The target is the HNH/Endo VII superfamily nuclease toxins domain-containing protein from Pseudomonadota.

Target sequence: MAGCPGTKNKKTTYEGKSRRDALRQAKRDAGIPNNQQPFEISRVDLGDGYGGNIRNAKGVPVQTRQYHYRDKQGSVVVIQEHSLGHSKATPLHGAEPHFNVRPVDKVNGKILDTGSVPDTHGHYNFPLGM

Starting minibinder, 75 residues: QSEARRYKRELFAPGGNRFLRRIFRNTGLDKEEVEQDFEDWLARNPGASRREAKRRIVQIMSDYGFSESYVDKNL

Predicted starting complex, target first:
Amino acid sequence: MAGCPGTKNKKTTYEGKSRRDALRQAKRDAGIPNNQQPFEISRVDLGDGYGGNIRNAKGVPVQTRQYHYRDKQGSVVVIQEHSLGHSKATPLHGAEPHFNVRPVDKVNGKILDTGSVPDTHGHYNFPLGM
Amino acid sequence: QSEARRYKRELFAPGGNRFLRRIFRNTGLDKEEVEQDFEDWLARNPGASRREAKRRIVQIMSDYGFSESYVDKNL
Repeated sequence: MAGCPGTKNKKTTYEGKSRRDALRQAKRDAGIPNNQQPFEISRVDLGDGYGGNIRNAKGVPVQTRQYHYRDKQGSVVVIQEHSLGHSKATPLHGAEPHFNVRPVDKVNGKILDTGSVPDTHGHYNFPLGM
Repeated sequence: QSEARRYKRELFAPGGNRFLRRIFRNTGLDKEEVEQDFEDWLARNPGASRREAKRRIVQIMSDYGFSESYVDKNL
């Protein structure tokens, strides 16, 4: 059962003490050295799974920032941030601010938005910033 | 003009900080987003010192995924 203490899978959540704590834990769990810098940072519209985009209460497409890293094996891992800014995060679609850890298809380079990296939580939550 | 606002100009004016320009070029991080974050902080902290401003830009860059020590060492 996914509810055992210490279990890390797509159905579990890490409750970070801060954004920094949540990001560092996501990196550790994904096998990314905490001193590694992202090699690419991009913004993308959040997909809704049906060909459209997740939208805020005003109907505007929500964007997430993506941080591209490499794990110890050299594979690309992308950490997606679901907050509307680092220090001004607002819950998206009723969700708390969080990071997701996404694998990347090694052949086509596509971020697998519904995939999970082994031994990582589904969400790395953090409290709202100022 | 405060010390922090002068420092903002050093960081973001054309031909500004070489480290930050390299980051923007190499990673695709949006310069205008970073600059706006710093400006928002300045608006809330009009009397800030240069040291406080440096600490803040280091924190901003860490929010974009860079380690604080890496940024602090290279600014």

Every structure described here, and every gain, loss or neutral effect, is a computational estimate, not a measurement.

The first mutant is T27R. Thr27 sits in the binder's helix 2, where it packs against the target's Phe39 and its backbone hydrogen-bonds with the backbone of the target's Ile41. Arg puts a long, positively charged side chain in place of a small, neutral one. The mutation is predicted to be harmful, and the starting design stays the current lead. The predicted structure does not settle where Arg27 goes, so its new contacts can't be read. A likely reason is that a bulky charged group fits poorly beside Phe39 and Ile41.

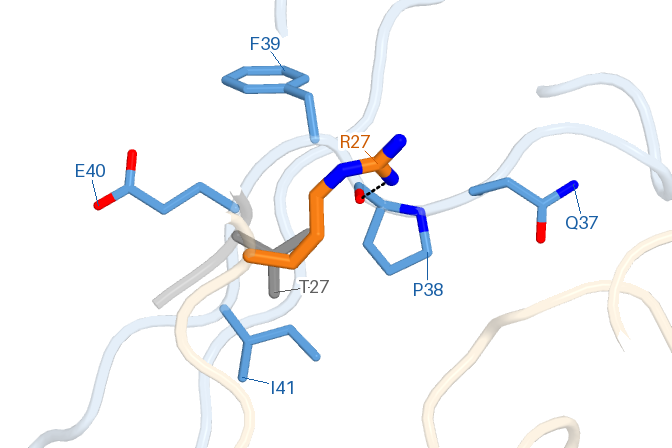
Close-up of T27R, with the old side chain in gray, the new one in orange and target residues Gln37, Pro38, Phe39, Glu40 and Ile41 in blue. Dashes in these pictures mark polar contacts in a single prediction; the text follows the consensus of the predictions, so the two can differ.

Y64I + F66Y changes two neighbors near the end of helix 4. In the current lead, Tyr64 packs on the target's Arg65, while Phe66, in the loop that follows, packs on the target's Gln37, Pro38 and Ile41. The first mutation swaps an aromatic residue for a branched aliphatic one; the second keeps the ring and adds a hydroxyl. Together they are expected to hurt binding badly, so neither is kept. Neither new side chain has a position that can be trusted. Losing the aromatic ring at 64 may contribute, but this mutant can't separate the two mutations.

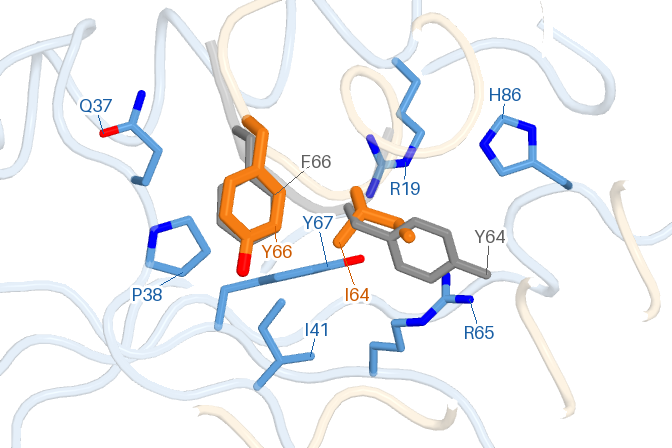
Close-up of Y64I + F66Y, with target residues Arg19, Gln37, Pro38, Ile41, Arg65, Tyr67 and His86 drawn.

L29M concerns a loop residue of the binder. Leu29 packs on the target's Ile41, and Met is a similarly sized, more flexible hydrophobic residue. The mutation is predicted to be harmless, with no real change either way, and the current lead stays as it is. Met29 still packs on Ile41, and the binder's Tyr64 now reaches that residue too. The similar size and greasy character of the two side chains probably explain the neutral result.

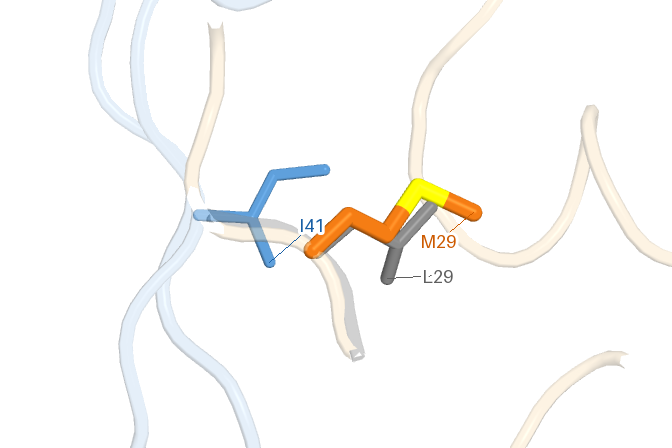
Close-up of L29M, with target residue Ile41 drawn.

The next mutant, E33Y + Y70T, touches two helices. Glu33, in helix 3, forms salt bridges with the target's Arg43 and Arg65 and packs on Arg43. Tyr70, in helix 5, packs on the target's Gln37. One mutation trades a negative charge for an aromatic ring, and the other trades a large ring for a small polar side chain. The pair is predicted to diminish binding severely, and the current lead is unchanged. Neither replacement settles into a clear position. The missing negative charge opposite two arginines is a plausible cause, though the share due to Y70T is unknown.

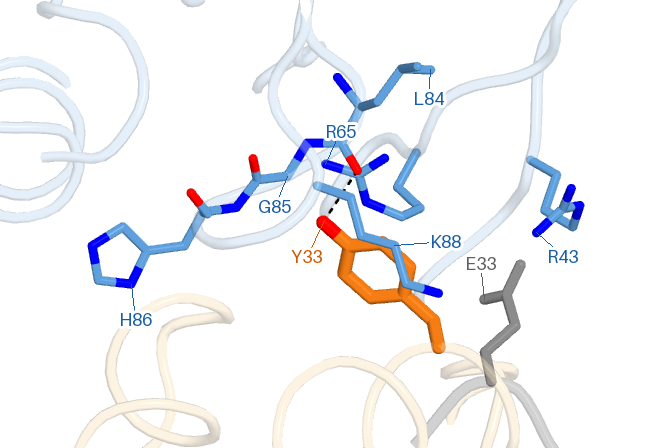
Close-up of E33Y, with target residues Arg43, Arg65, Leu84, Gly85, His86 and Lys88 drawn.

L29F + D63L + Y70H is a triple mutant. Leu29 packs on Ile41 and Tyr70 on Gln37, as before. Asp63, in helix 4, forms a salt bridge with the target's Arg19, and its backbone hydrogen-bonds to Arg19 and Tyr67. The mutations bring in a larger ring at 29, a neutral hydrophobic residue at 63 and a smaller ring at 70. The combination is predicted to be strongly harmful and is dropped. None of the three new residues is placed clearly. Removing the negative charge near Arg19 may matter, but the three effects can't be told apart.

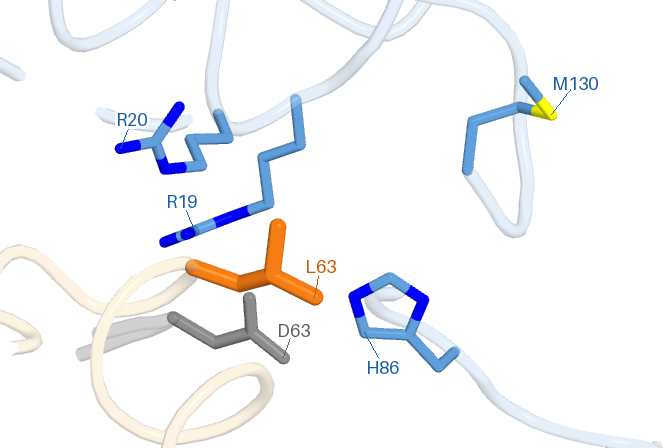
Close-up of D63L, with target residues Arg19, Arg20, His86 and Met130 drawn.

S62G removes a side chain from helix 4. Ser62 makes only slight contact with the target's Arg19, so little is at stake directly. The mutation is predicted to help, and S62G becomes the current lead. Gly62 itself just grazes the target's Leu23, and the larger changes lie elsewhere. The binder's Asp37 gains a salt bridge with Lys88, the backbone of Gly65 hydrogen-bonds to Lys27, and Ser67 packs on Asn35. In exchange, Asp63 loses its salt bridge with Arg19 and its backbone hydrogen bond to Tyr67. The smaller residue may let the two chains settle differently, though such a mixed exchange doesn't prove it.

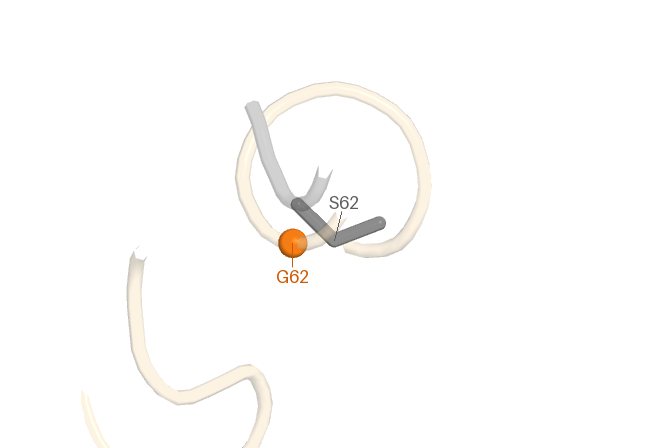
Close-up of S62G, with no target residue close enough to be drawn.

E33M returns to helix 3, now in the S62G background. Glu33 still bridges Arg43 and Arg65, and Met is about as long but carries no charge. This single mutation is predicted to be very harmful, and the current lead stays. Met33 has no dependable position. The likely reason is charge: a neutral side chain can't form a salt bridge with either arginine.

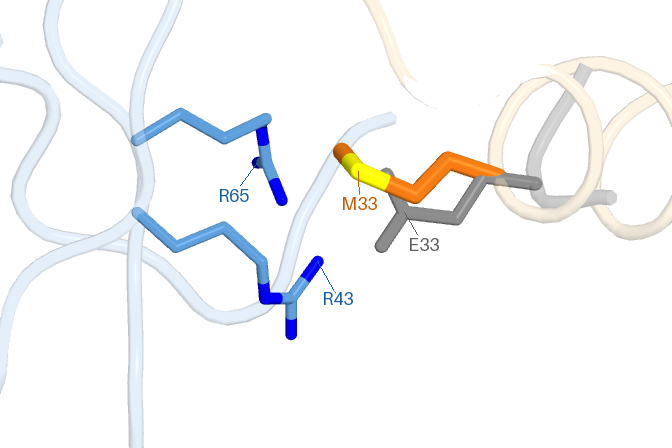
Close-up of E33M, with target residues Arg43 and Arg65 drawn.

E33D keeps the negative charge at the same position but shortens the side chain by one carbon. It is predicted to boost binding, and the current lead now carries S62G + E33D. Asp33 keeps salt bridges with both Arg43 and Arg65, while Asp37 loses the one it had with Lys88. Retaining the charge explains why the site tolerates Asp, but the contacts don't show why the shorter acid does better.

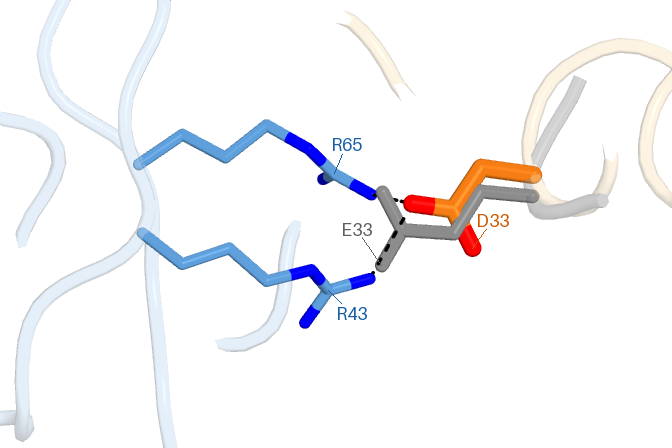
Close-up of E33D, with target residues Arg43 and Arg65 drawn.

G62L places a large hydrophobic side chain where the current lead has none. Gly62 only grazes Leu23. The mutation is expected to hurt binding greatly and isn't carried forward. Yet Leu62 lightly touches Arg19, Arg20 and Leu23, Asp63 regains its salt bridge with Arg19, and the side chains of Tyr64 and Ser67 gain hydrogen bonds to Arg65 and Gln37. The backbone bond from Gly65 to Lys27 is lost. Added bulk may be poorly tolerated here, but the contact list alone doesn't explain so large a drop.

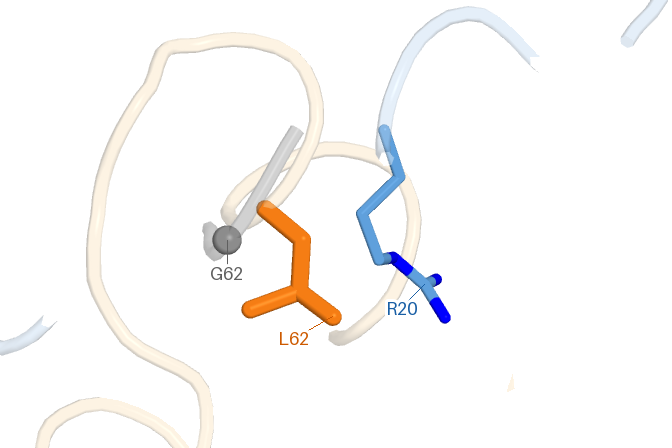
Close-up of G62L, with target residue Arg20 drawn.

V58K + S69D tests two positions, in helices 4 and 5, that have no lasting contact with the target. Both mutations introduce charge, one positive and one negative. The mutant is predicted to be harmful, so the current lead stands. Lys58 and Asp69 don't touch the target steadily either, and the only listed loss is the backbone hydrogen bond from Gly65 to Lys27. The contacts offer no clear explanation.

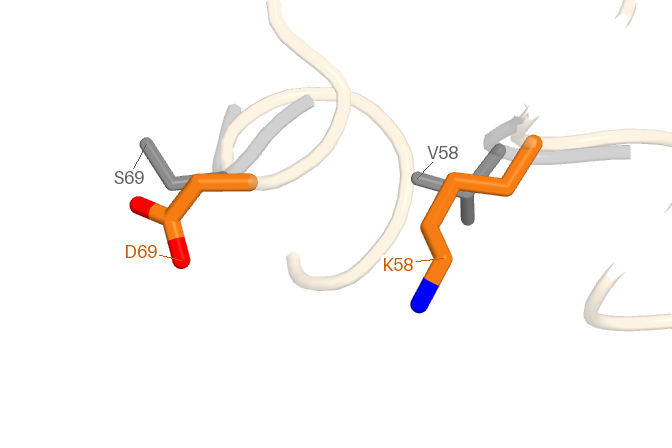
Close-up of V58K + S69D, with no target residue close enough to be drawn.

F66A strips the ring from the binder's loop residue that packs on Gln37, Pro38 and Ile41. Ala leaves only a methyl group. The mutation is predicted to diminish binding sharply, and Phe66 is kept. Ala66 isn't confidently placed. The simplest inference is that Ala is too small to replace the ring's broad contact with these three target residues.

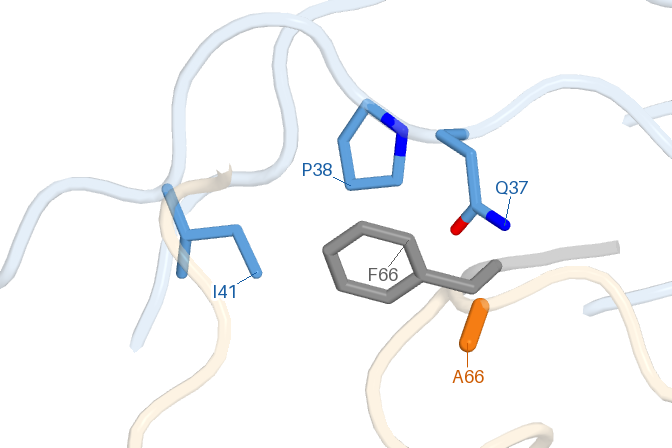
Close-up of F66A, with target residues Gln37, Pro38 and Ile41 drawn.

Y64M replaces the aromatic residue that packs on Arg65 with a long, flexible hydrophobic one. The prediction is neutral: the mutation neither helps nor hurts noticeably, and the current lead keeps Tyr64. Met64 also packs on Arg65. Its length probably lets it stand in for the ring.

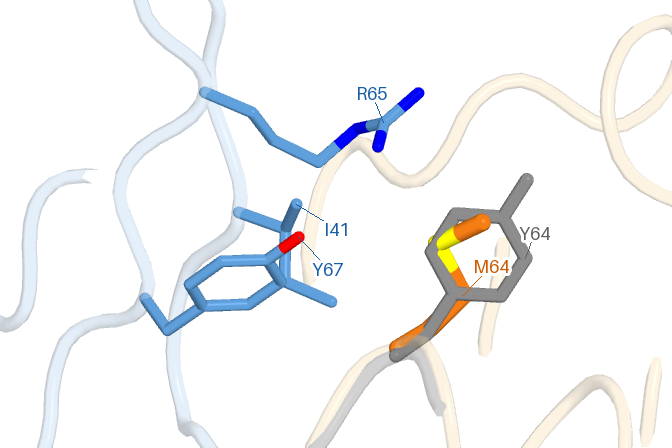
Close-up of Y64M, with target residues Ile41, Arg65 and Tyr67 drawn.

D33E + E68K restores the longer acid at 33 and reverses the charge at 68. Asp33 bridges Arg43 and Arg65, and Glu68, in helix 5, forms a salt bridge with the target's Arg20. The pair is predicted to be highly harmful and is not adopted. Glu33 bridges both arginines again and packs on Arg43, but Lys68 now lies near the like-charged Arg20. Asp30 loses a salt bridge with Arg43, and Gly65 loses its backbone bond to Lys27. Repulsion at Arg20 is a likely contributor, although the two mutations aren't separated.

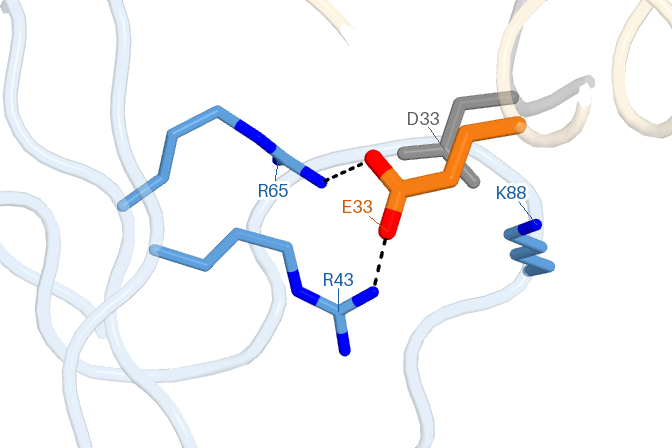
Close-up of D33E, with target residues Arg43, Arg65 and Lys88 drawn.

D33N + Y64G alters two residues that both meet Arg65. Asn resembles Asp in size but is neutral, and Gly removes the Tyr64 side chain altogether. This mutant is expected to hurt binding heavily, leaving the current lead in place. Neither new residue has a reliable position. Loss of charge at 33 and loss of bulk at 64 could both contribute.

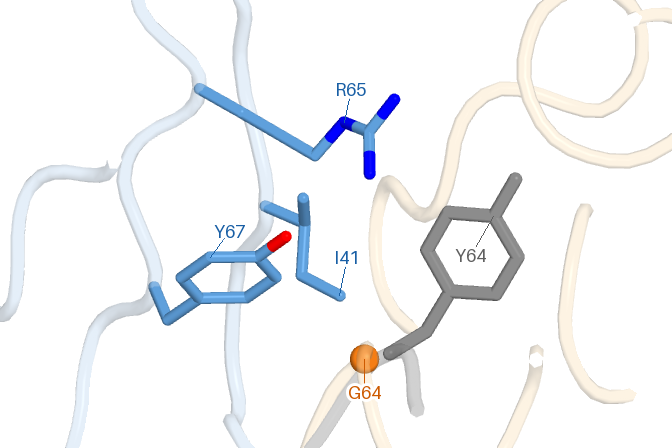
Close-up of Y64G, with target residues Ile41, Arg65 and Tyr67 drawn.

L29M + E32S + Y70I combines a loop mutation with one in each of helices 3 and 5. Leu29 packs on Ile41, Glu32 has no steady contact with the target, and Tyr70 packs on Gln37. The triple mutant is predicted to be helpful, and all three mutations join the current lead. Met29 packs on Ile41 and Arg65, Ile70 packs on Asn35 and Gln37, and Ser32 stays free of the target. Elsewhere, Ile23 packs on Gln37, Thr27 packs on Ile41, and the side chain of Ser67 hydrogen-bonds to the backbone of Asn34. The wider packing may explain the gain, but no single mutation can be credited.

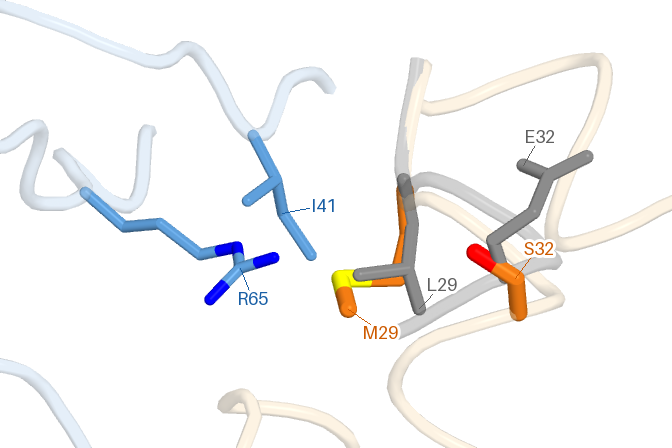
Close-up of L29M + E32S, with target residues Ile41 and Arg65 drawn.

I23T + G47N pairs a helix 2 residue with a distant loop residue. Ile23 packs on Gln37, while Gly47 has no steady contact with the target. Both replacements are more polar. The pair is predicted to boost binding and is carried forward. Thr23 touches Gln37 only lightly, and Asn47 remains away from the target. Since direct contact shrinks, the contacts don't account for the gain, which can't be assigned to either mutation.

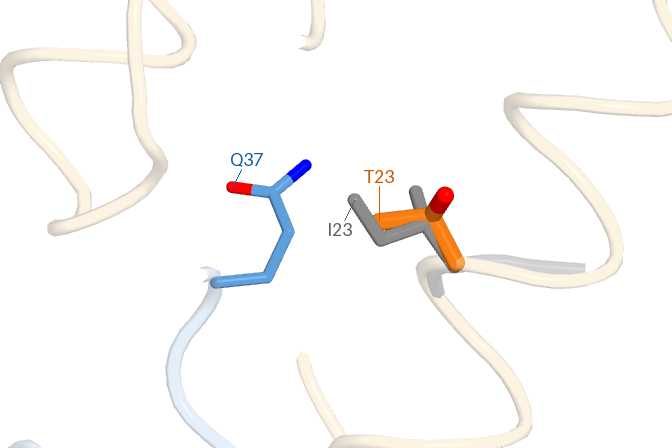
Close-up of I23T, with target residue Gln37 drawn.

F66Y is now tried alone. Phe66 packs on Gln37, Pro38 and Ile41, and Tyr adds a hydroxyl to the same ring. The mutation is predicted to be harmless but brings no gain, so the current lead keeps Phe66. Tyr66 packs on the same three residues. Met29 loses its packing on Arg65, and Asp30 loses salt bridges with Arg43 and Arg65. Keeping the aromatic ring probably preserves the main contact.

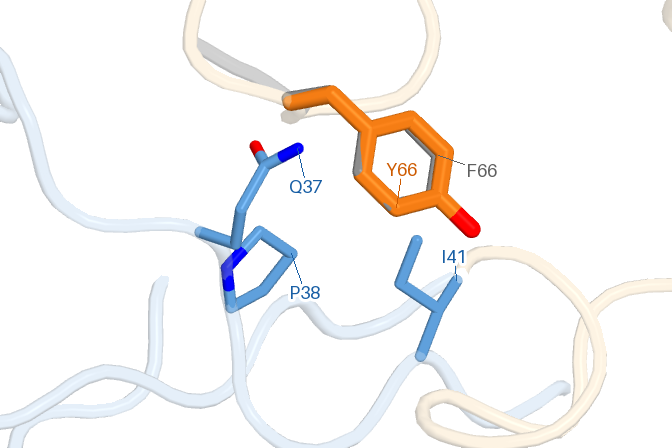
Close-up of F66Y, with target residues Gln37, Pro38 and Ile41 drawn.

The overall best design therefore carries I23T + L29M + E32S + E33D + G47N + S62G + Y70I, and is predicted to be far better than the start.

Final sequence: QSEARRYKRELFAPGGNRFLRRTFRNTGMDKSDVEQDFEDWLARNPNASRREAKRRIVQIMGDYGFSESIVDKNL

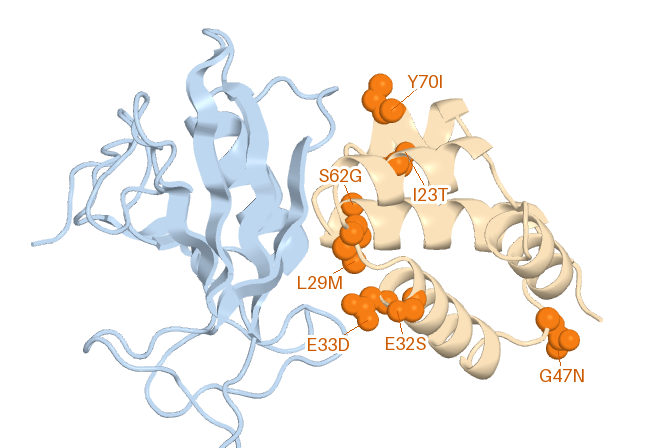
The whole final complex, with the target in pale blue, the binder in pale orange and the side chains that differ from the start as orange spheres.

The predictions favor a binder that meets this target's arginines with negative charge and its Gln37, Pro38 and Ile41 with a broad hydrophobic surface. Position 33 needs an acid facing Arg43 and Arg65. Asp is favored over Glu, Met is strongly disfavored, and Tyr and Asn appear only in harmful pairs. Glu68 suits Arg20, while Lys there is suspect but was tested only alongside D33E. Asp63 also looks worth keeping near Arg19, where its backbone still bonds in the final design, though Leu was tried only within a harmful triple.

Position 66 needs an aromatic ring: Phe and Tyr are about equal when compared alone, and Ala is strongly disfavored. Position 64 accepts Tyr or Met against Arg65; Ile and Gly are doubtful, having been tested only in pairs. Leu and Met both serve at 29, while Phe remains unresolved. Ile at 70 belongs to a helpful triple, so its own value is unproven, as is the harm from Thr or His.

Small residues are favored at two places. Thr27 sits beside Ile41, with which its backbone bonds, and Arg is disfavored there. Gly62 is favored over Ser, and Leu is strongly disfavored. Finally, residues away from the interface still deserve caution: V58K + S69D is predicted to be harmful without either residue touching the target, and a longer contact list, as with G62L, doesn't guarantee a better prediction.